Engineer: The surface our nanobody covers takes in a loop, a stretch of strand and parts of nearby helices on a bacterial protein containing a PadR transcription regulator N-terminal domain.

Target: MTQRHGFIGEFEQMVLLAVLQLGTAAYGPDISDELEQKANRRVSRGALYSSLDRLKHKGFLRWEIEGATSERGGHPKRRFEVTPAGLKALRAAHQALANLTAGLEEVLG

Starting nanobody: QVQLQESGGGLVQAGESLRLSCAASGGTSSINAMGWFRQAPGKEREFVASINFVRKTTYAMDFVKGRFTISRDNSKNTLYLQMNSLKPEDTAVYYCAALDSSVTFTSADYYEYWGQGTQVTVSS

Predicted structure:
């Protein structure tokens, strides 16, 4: 049986990083803004939420439902957070990239 | 070893206020964030509010926003939770927790250091 651990694609890595950057303020629109501002990556709402759902299914992301309080009606919203498993996978991906870019700083800029 | 000790819990009537304190000691220079969790009988421990010392931010869950305020003293060794307009559903054991990370997480799984808890009981 082949071994498959914690693989995350480039865009998934960016999403997890954006969620980490936002901390406790990681809502869908904010994640979208973070990707555009920090990574120059414009993402459709559908593509973003599809990736968020996939990351949750892989166990790398979770969310809490917020905003629907008993005091007033309001639209619930999902606040996202990277799981310990997601952070472990992200660290592995980050380290692999760092190893491959070592010594290339002049070439890469 | 970081040690956390809560105090200030008690029995109060709905609508009243309490202030919880959490004294931190032992190796506290590595603590980057502190927060409050609570656990009502038969329920999972849930995040209430946090201060991140690195990012200099606070966060509180919607169910307590506007009623609870998290703060710390100038010595940075004591964390407070001011709880106003208390409701019976706020009845729980309140735990202080600390995290050695520049990112604040709301999952209890990330928090390494925990106090023993202080009981808050709100009667109607």
């Amino acid at each position: 049986m082949t071994q498959r651990h914690g693989f995350i694609g480039e865009f998934e890595q960016m999403v997890l990083l954006a969620v980490l950057q936002l901390g406790t303020a990681a809502y869908g629109p904010d994640i979208s803004d973070e990707l555009e501002q920090k990574a120059n990556r414009r993402v459709s709402r559908g593509a973003l939420y599809s990736s968020l759902d996939r990351l949750k299914h892989k166990g790398f992301l979770r969310w809490e439902i917020e905003g629907a309080t008993s005091e007033r009606g309001g639209h619930p919203k999902r606040r996202f957070e990277v799981t310990p498993a997601g952070l472990k996978a992200l660290r592995a991906a980050h380290q692999a990239l760092a190893n491959l870019t070592a010594g290339l700083e002049e070439v890469l800029g | 070893q970081v040690q956390l000790q809560e105090s200030g819990g008690g029995l109060v009537q709905a609508g009243e206020s309490l202030r919880l304190s959490c004294a931190a000691s032992g190796g506290t220079s590595s603590i980057n964030a502190m927060g409050w969790f609570r656990q009502a009988p038969g329920k999972e421990r849930e995040f209430v509010a946090s201060i991140n010392f690195v990012r200099k931010t606070t966060y509180a869950m919607d169910f307590v926003k506007g009623r609870f305020t998290i703060s710390r003293d100038n010595s940075k060794n004591t964390l407070y939770l001011q709880m106003n307009s208390l409701k019976p559903e706020d009845t729980a054991v309140y735990y202080c927790a600390a995290l050695d990370s520049s990112v604040t997480f709301t999952s209890a799984d990330y928090y390494e250091y925990w106090g023993q808890g202080t009981q808050v009981t709100v009667s109607s």

How does the binder sit there?

Analyst: With each chain numbered sequentially, without an antibody scheme, CDR2 lies near target Q21, T24 and E66. CDR3 reaches target L20, T24 and the stretch from R79 to P84. These structures and all the effects on binding are computed, and none has been checked by experiment. Each change is compared with the baseline, the best design so far.

Engineer: The first round makes Y110→K in CDR3. What is the tyrosine doing?

Analyst: It hydrogen-bonds to the backbone of target V82 and T83 and rests against both, as well as P84. With lysine, predicted binding is reduced. No reliable bound arrangement emerges, so I can only infer that a flexible, charged chain is a poor substitute for the ring and its hydroxyl.

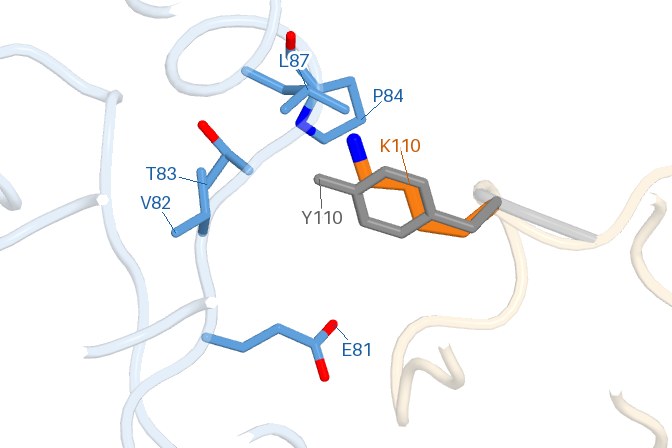
Y110→K near target E81, V82, T83, P84 and L87, with the old side chain gray, the new one orange and target residues blue. Here and below, any dashes link polar atoms that lie close in one sampled model; only those that persist from model to model count as bonds in the text.

Engineer: What about the opposite charge against the same three residues, Y110→D?

Analyst: That also reduces predicted binding, and the binder's placement is again uncertain. Aspartate is probably too short to cover the patch, and it cannot donate a hydrogen bond as tyrosine can. Y110 stays.

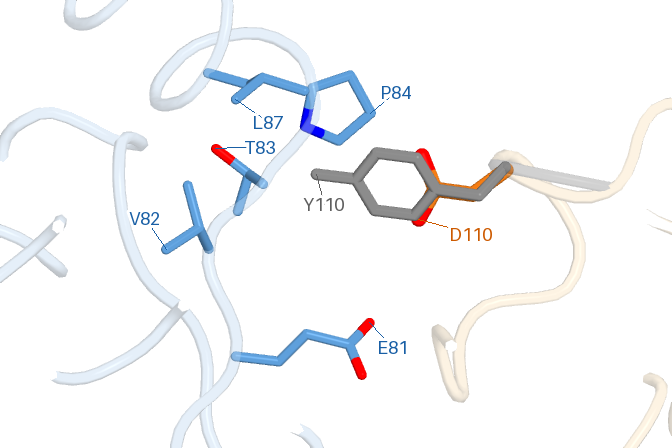
Y110→D beside target E81, V82, T83, P84 and L87.

Engineer: In CDR2, Y59 leans on target T24 and hydrogen-bonds to E66. How does Y59→S fare?

Analyst: Predicted binding is reduced, with no dependable model of the complex. Serine keeps a hydroxyl but lacks the ring, which likely supplies both reach and packing surface.

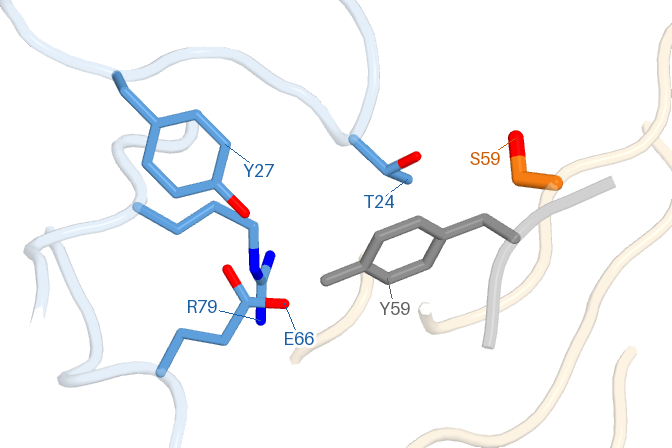
Y59→S with target T24, Y27, E66 and R79.

Engineer: And T106→A, in CDR3?

Analyst: The threonine hydrogen-bonds to target R79 and E81, lies against R79, and bonds to E81 through its own backbone too. Alanine improves predicted binding and enters the baseline. Only the backbone bond remains here, but binder Y59 now meets target A25, binder M61 meets R79, and binder D62 forms a salt bridge with K77. Binder Y110 loses its packing against T83. The smaller side chain may let the surfaces settle into a better overall fit.

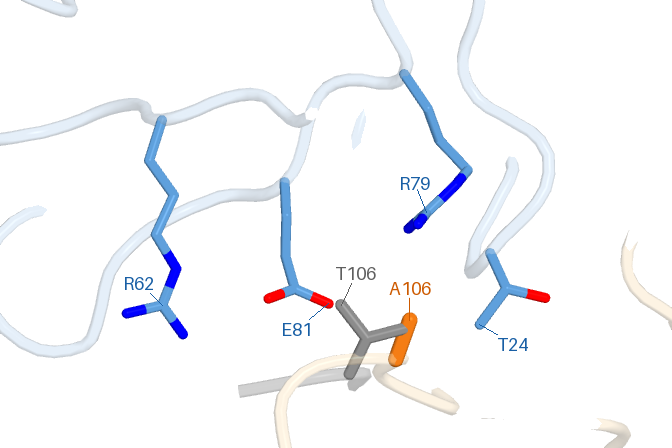
T106→A with target T24, R62, R79 and E81.

Engineer: Its neighbor F105 sits against target L20 and E81. What happens with F105→W?

Analyst: There is a large reduction in predicted binding, and the binder cannot be placed with confidence. The bigger double ring may fit this spot less well than a phenyl ring.

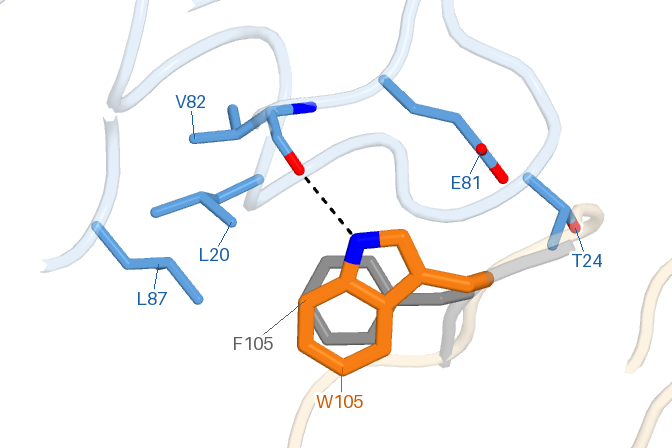
F105→W among target L20, T24, E81, V82 and L87.

Engineer: And F105→L, offering L20 and E81 a smaller hydrophobic group?

Analyst: Predicted binding is sharply reduced here too, without a trustworthy pose. Hydrophobicity alone seems insufficient, and the ring's flat shape may matter. The baseline keeps F105.

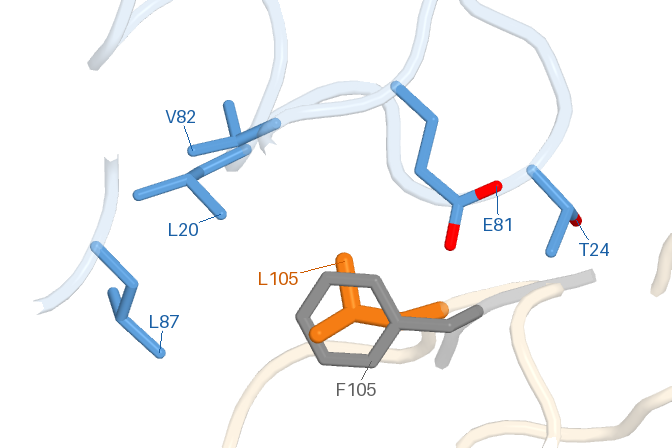
F105→L among target L20, T24, E81, V82 and L87.

Engineer: One position earlier in CDR3, T104 rests on target T24. What does T104→L do?

Analyst: It reduces predicted binding. Despite its size, leucine only grazes target G23 and T24. This part of the loop probably suits a compact, polar neighbor better, and threonine is retained.

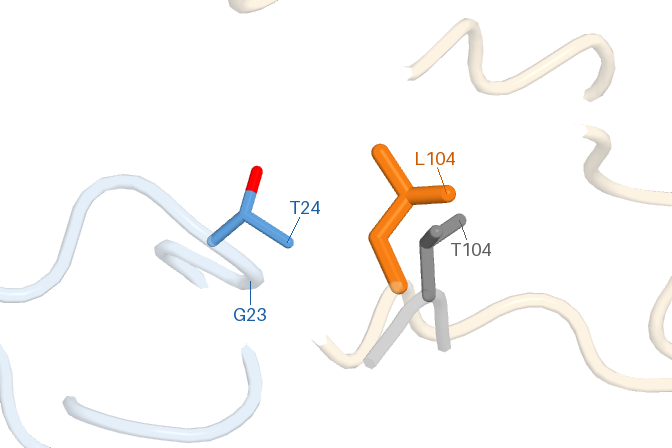
T104→L next to target G23 and T24.

Engineer: Back in CDR2, what about Y59→F?

Analyst: In the current baseline, the tyrosine covers target T24 and A25 and hydrogen-bonds to Y27. Removing its hydroxyl improves predicted binding, so F59 is carried forward with A106. The ring keeps both packing contacts and adds target R79. That suggests the ring is the useful part, and it may settle more freely without a hydroxyl to accommodate.

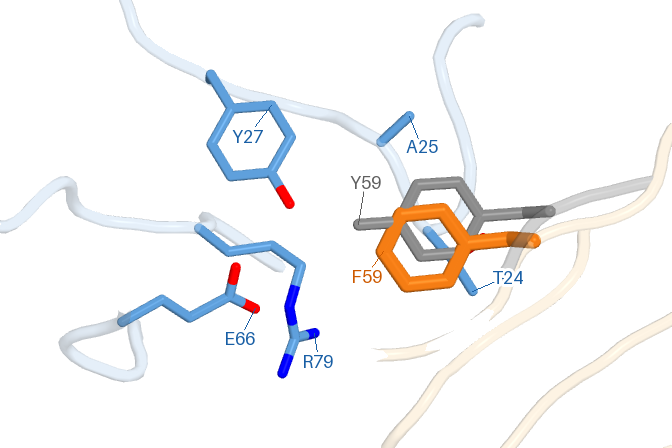
Y59→F with target T24, A25, Y27, E66 and R79.

Engineer: S50, also in CDR2, only brushes target T24. How does S50→N compare?

Analyst: Predicted binding is improved, and N50 joins the baseline. Asparagine hydrogen-bonds to T24, while binder T104 switches from packing against T24 to hydrogen-bonding with it. The salt bridge from binder D62 to target K77 disappears. The longer amide likely helps complete a small polar network around T24.

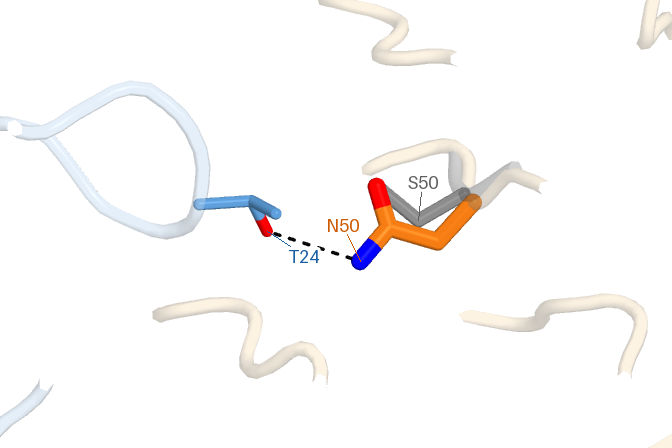
S50→N beside target T24.

Engineer: D100 in CDR3 has no lasting contact with the target. Does removing its charge with D100→N matter?

Analyst: Predicted binding is essentially unchanged. Asparagine finds no steady partner either, so the charge appears to matter little here. The baseline keeps aspartate.

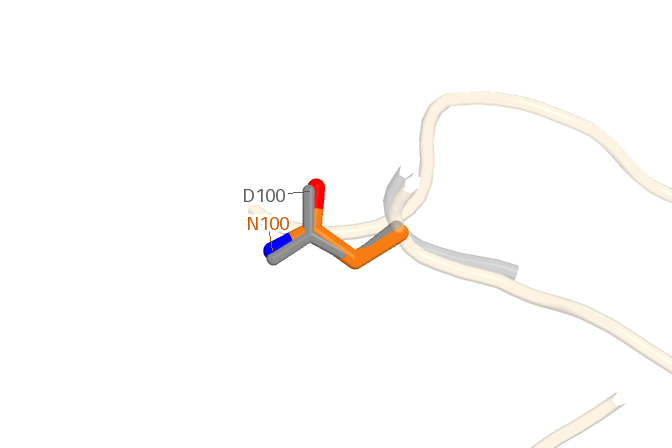
D100→N, with no target residue close enough to show.

Engineer: Binder F59 now lies against target T24, A25 and R79. What follows from F59→S?

Analyst: Greatly reduced predicted binding. Serine hydrogen-bonds to T24, and binder D62 regains its bridge to K77, but the ring's packing is gone. So are the bonds from binder N50 and T104 to T24, and from binder R55 to the backbone of target Q21. The ring may hold the surfaces where those bonds can form.

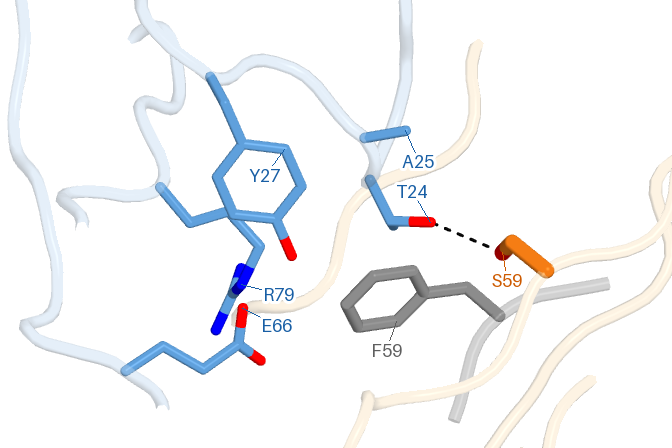
F59→S with target T24, A25, Y27, E66 and R79.

Engineer: Over in CDR1, N32 makes no steady target contact. What about N32→Q?

Analyst: That leaves predicted binding about the same, and it is not adopted. The longer amide still has no stable partner. The bridge between binder D62 and target K77 reappears, with no evident benefit.

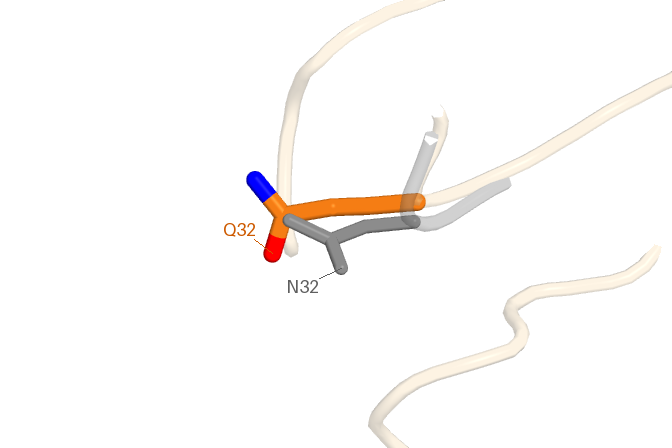
N32→Q, with no target residue near enough to draw.

Engineer: Suppose the binder's ring against target L20 and E81 gives way to a positive charge, F105→R?

Analyst: Predicted binding is strongly reduced, and no convincing complex results. Arginine could in principle pair with E81, but its charged tip is probably a poor neighbor for L20, and it lacks the phenyl ring's nonpolar face.

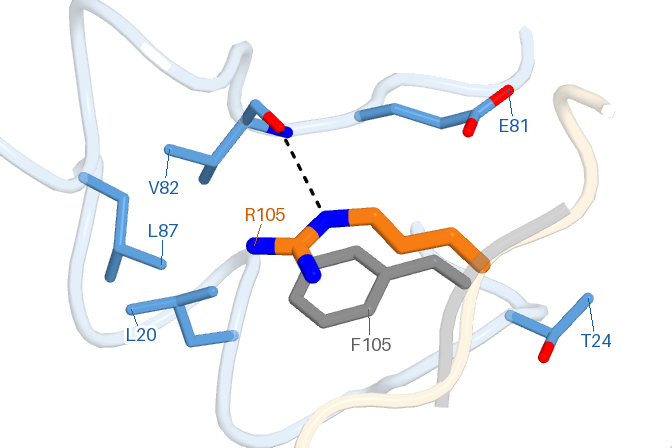
F105→R among target L20, T24, E81, V82 and L87.

Engineer: How does Y110→I do in CDR3?

Analyst: At this stage the tyrosine bonds to the backbone of target V82 and T83 and leans on P84. Isoleucine reduces predicted binding. It keeps the P84 contact but loses the hydrogen bonds. Binder F105 gains contact with target L87 and binder D109 with P84, while binder M61 leaves R79. The extra packing apparently cannot replace a ring that also bonds to the backbone.

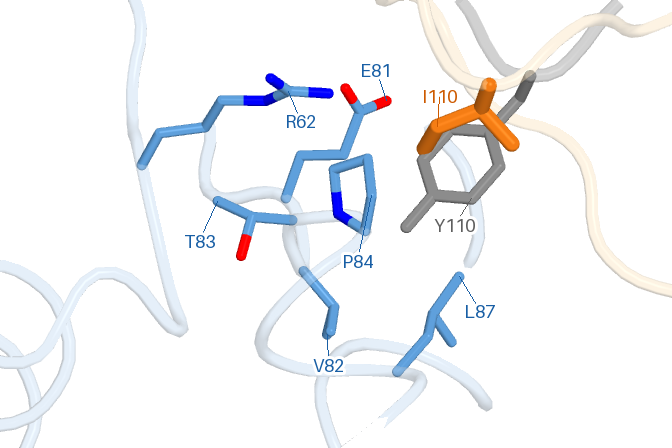
Y110→I beside target R62, E81, V82, T83, P84 and L87.

Engineer: And F59→T, putting a short, branched side chain where the ring meets target T24, A25 and R79?

Analyst: Predicted binding is reduced by a wide margin. Threonine touches only T24, and binder N50 and T104 both lose their hydrogen bonds to that residue. As with serine, it seems too small to support the surrounding contacts.

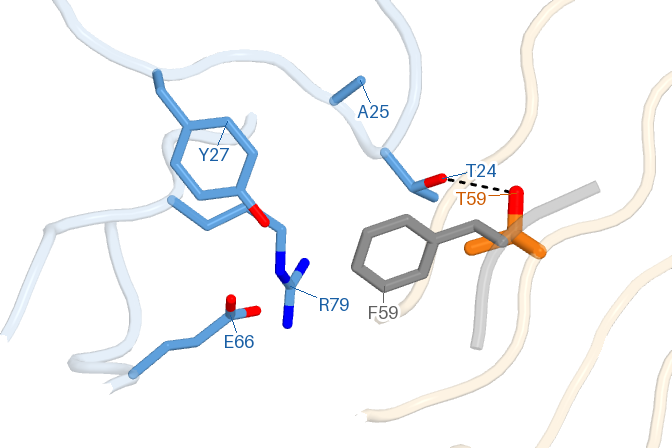
F59→T with target T24, A25, Y27, E66 and R79.

Engineer: Binder N50 hydrogen-bonds to target T24. What does N50→R bring?

Analyst: A steep reduction in predicted binding. Arginine still bonds to T24, and binder D62 pairs with K77 again. However, T24 loses its packing with binder framework residue F47 and its bond with binder T104. The long side chain probably crowds these neighbors, and N50 stays.

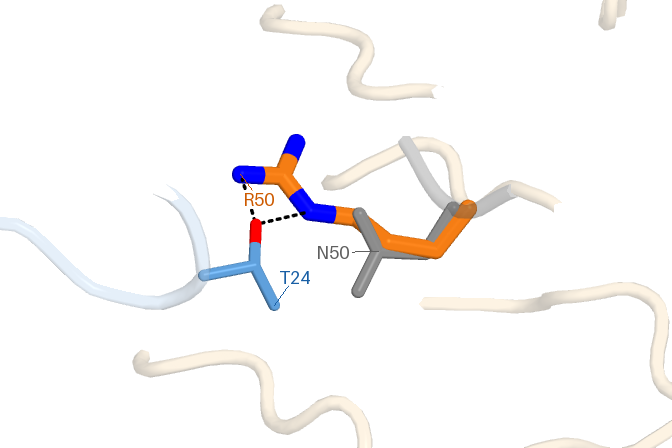
N50→R beside target T24.

Engineer: This round repeats F105→W, now with F59 and N50 in the baseline. The phenylalanine still rests on target L20 and E81. What happens?

Analyst: Predicted binding is reduced, though less severely than before. This time there is a pose to inspect: tryptophan touches L20, E81 and also V82, and binder D62 bridges to K77. Those contacts do not explain the loss, although the extra bulk may carry a cost. F105 remains.

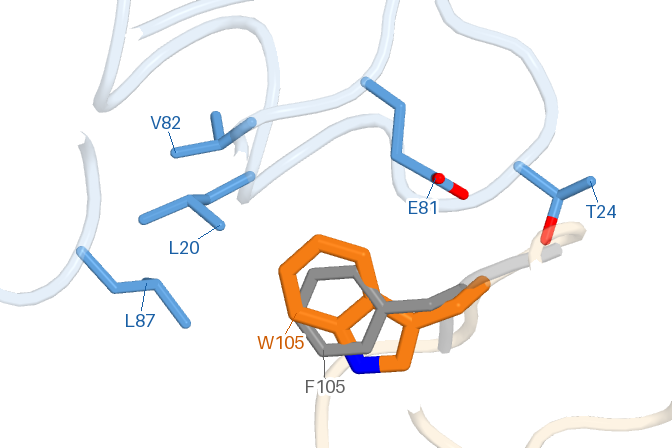
F105→W with target L20, T24, E81, V82 and L87.

Engineer: N52 in CDR2 has no persistent target contact. How does N52→S fare?

Analyst: It improves predicted binding and becomes part of the baseline. Serine has no steady target contact either, so the contacts offer no explanation. An effect on the shape of CDR2 is possible, but that is conjecture.

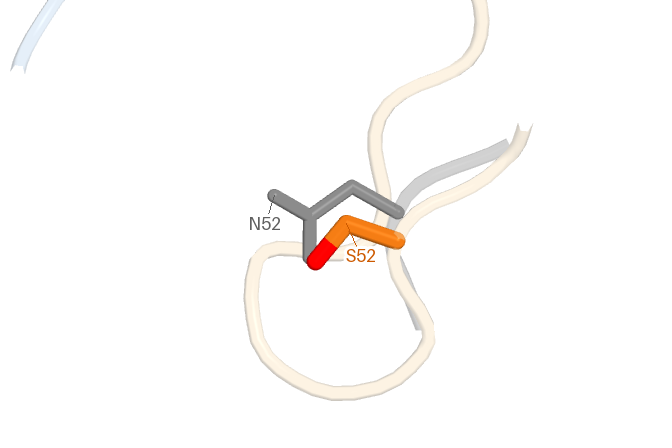
N52→S, with no target residue close enough to show.

Engineer: Which design comes out best overall?

Analyst: The one combining S50→N, N52→S, Y59→F and T106→A. Its predicted binding is greatly improved over the start, and its interface is modeled with confidence.

Final nanobody: QVQLQESGGGLVQAGESLRLSCAASGGTSSINAMGWFRQAPGKEREFVANISFVRKTTFAMDFVKGRFTISRDNSKNTLYLQMNSLKPEDTAVYYCAALDSSVTFASADYYEYWGQGTQVTVSS

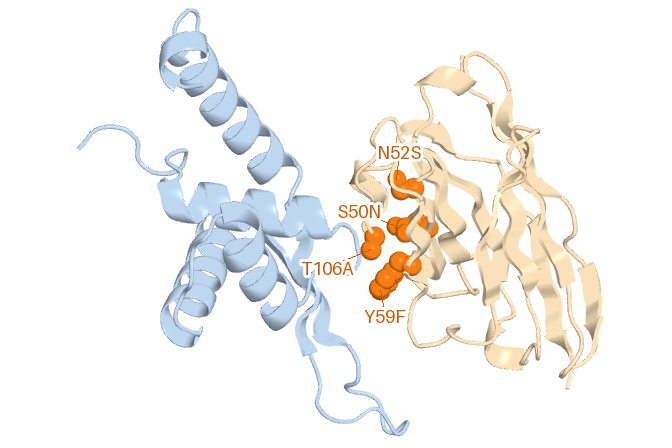
The whole final complex, with the target pale blue, the binder pale orange and the side chains that differ from the start as orange spheres.

Engineer: So what does this target want from a binder?

Analyst: The predictions favor a close fit in two areas. At the target loop, T24 is surrounded by packing from binder F47 and F59 and hydrogen bonds from binder N50 and T104, while binder R55 holds nearby Q21. Among the residues tried, the preference is for a plain phenyl ring at 59, a modest amide at 50 and threonine at 104.

Around target E81, they favor phenylalanine at binder position 105, lying against L20 and E81, and a small alanine at 106 that bonds to E81 through its backbone. Tyrosine at 110 reaches the backbone of V82 and T83 while covering P84. In the final model, binder S107 also bonds to target R62 and E81, and binder D109 pairs with R62, though neither position is varied. Serine is favored at 52 without a direct contact.

The predictions argue against short polar residues at 59, arginine at 50, leucine at 104, tryptophan, leucine or arginine at 105, and charged or aliphatic replacements at 110. They also give little reason to chase the salt bridge to target K77, which appears in improved, unchanged and reduced variants alike. Above all, they favor keeping the three rings at 59, 105 and 110, with compact neighbors that leave the hydrogen bonds to T24 and E81 intact.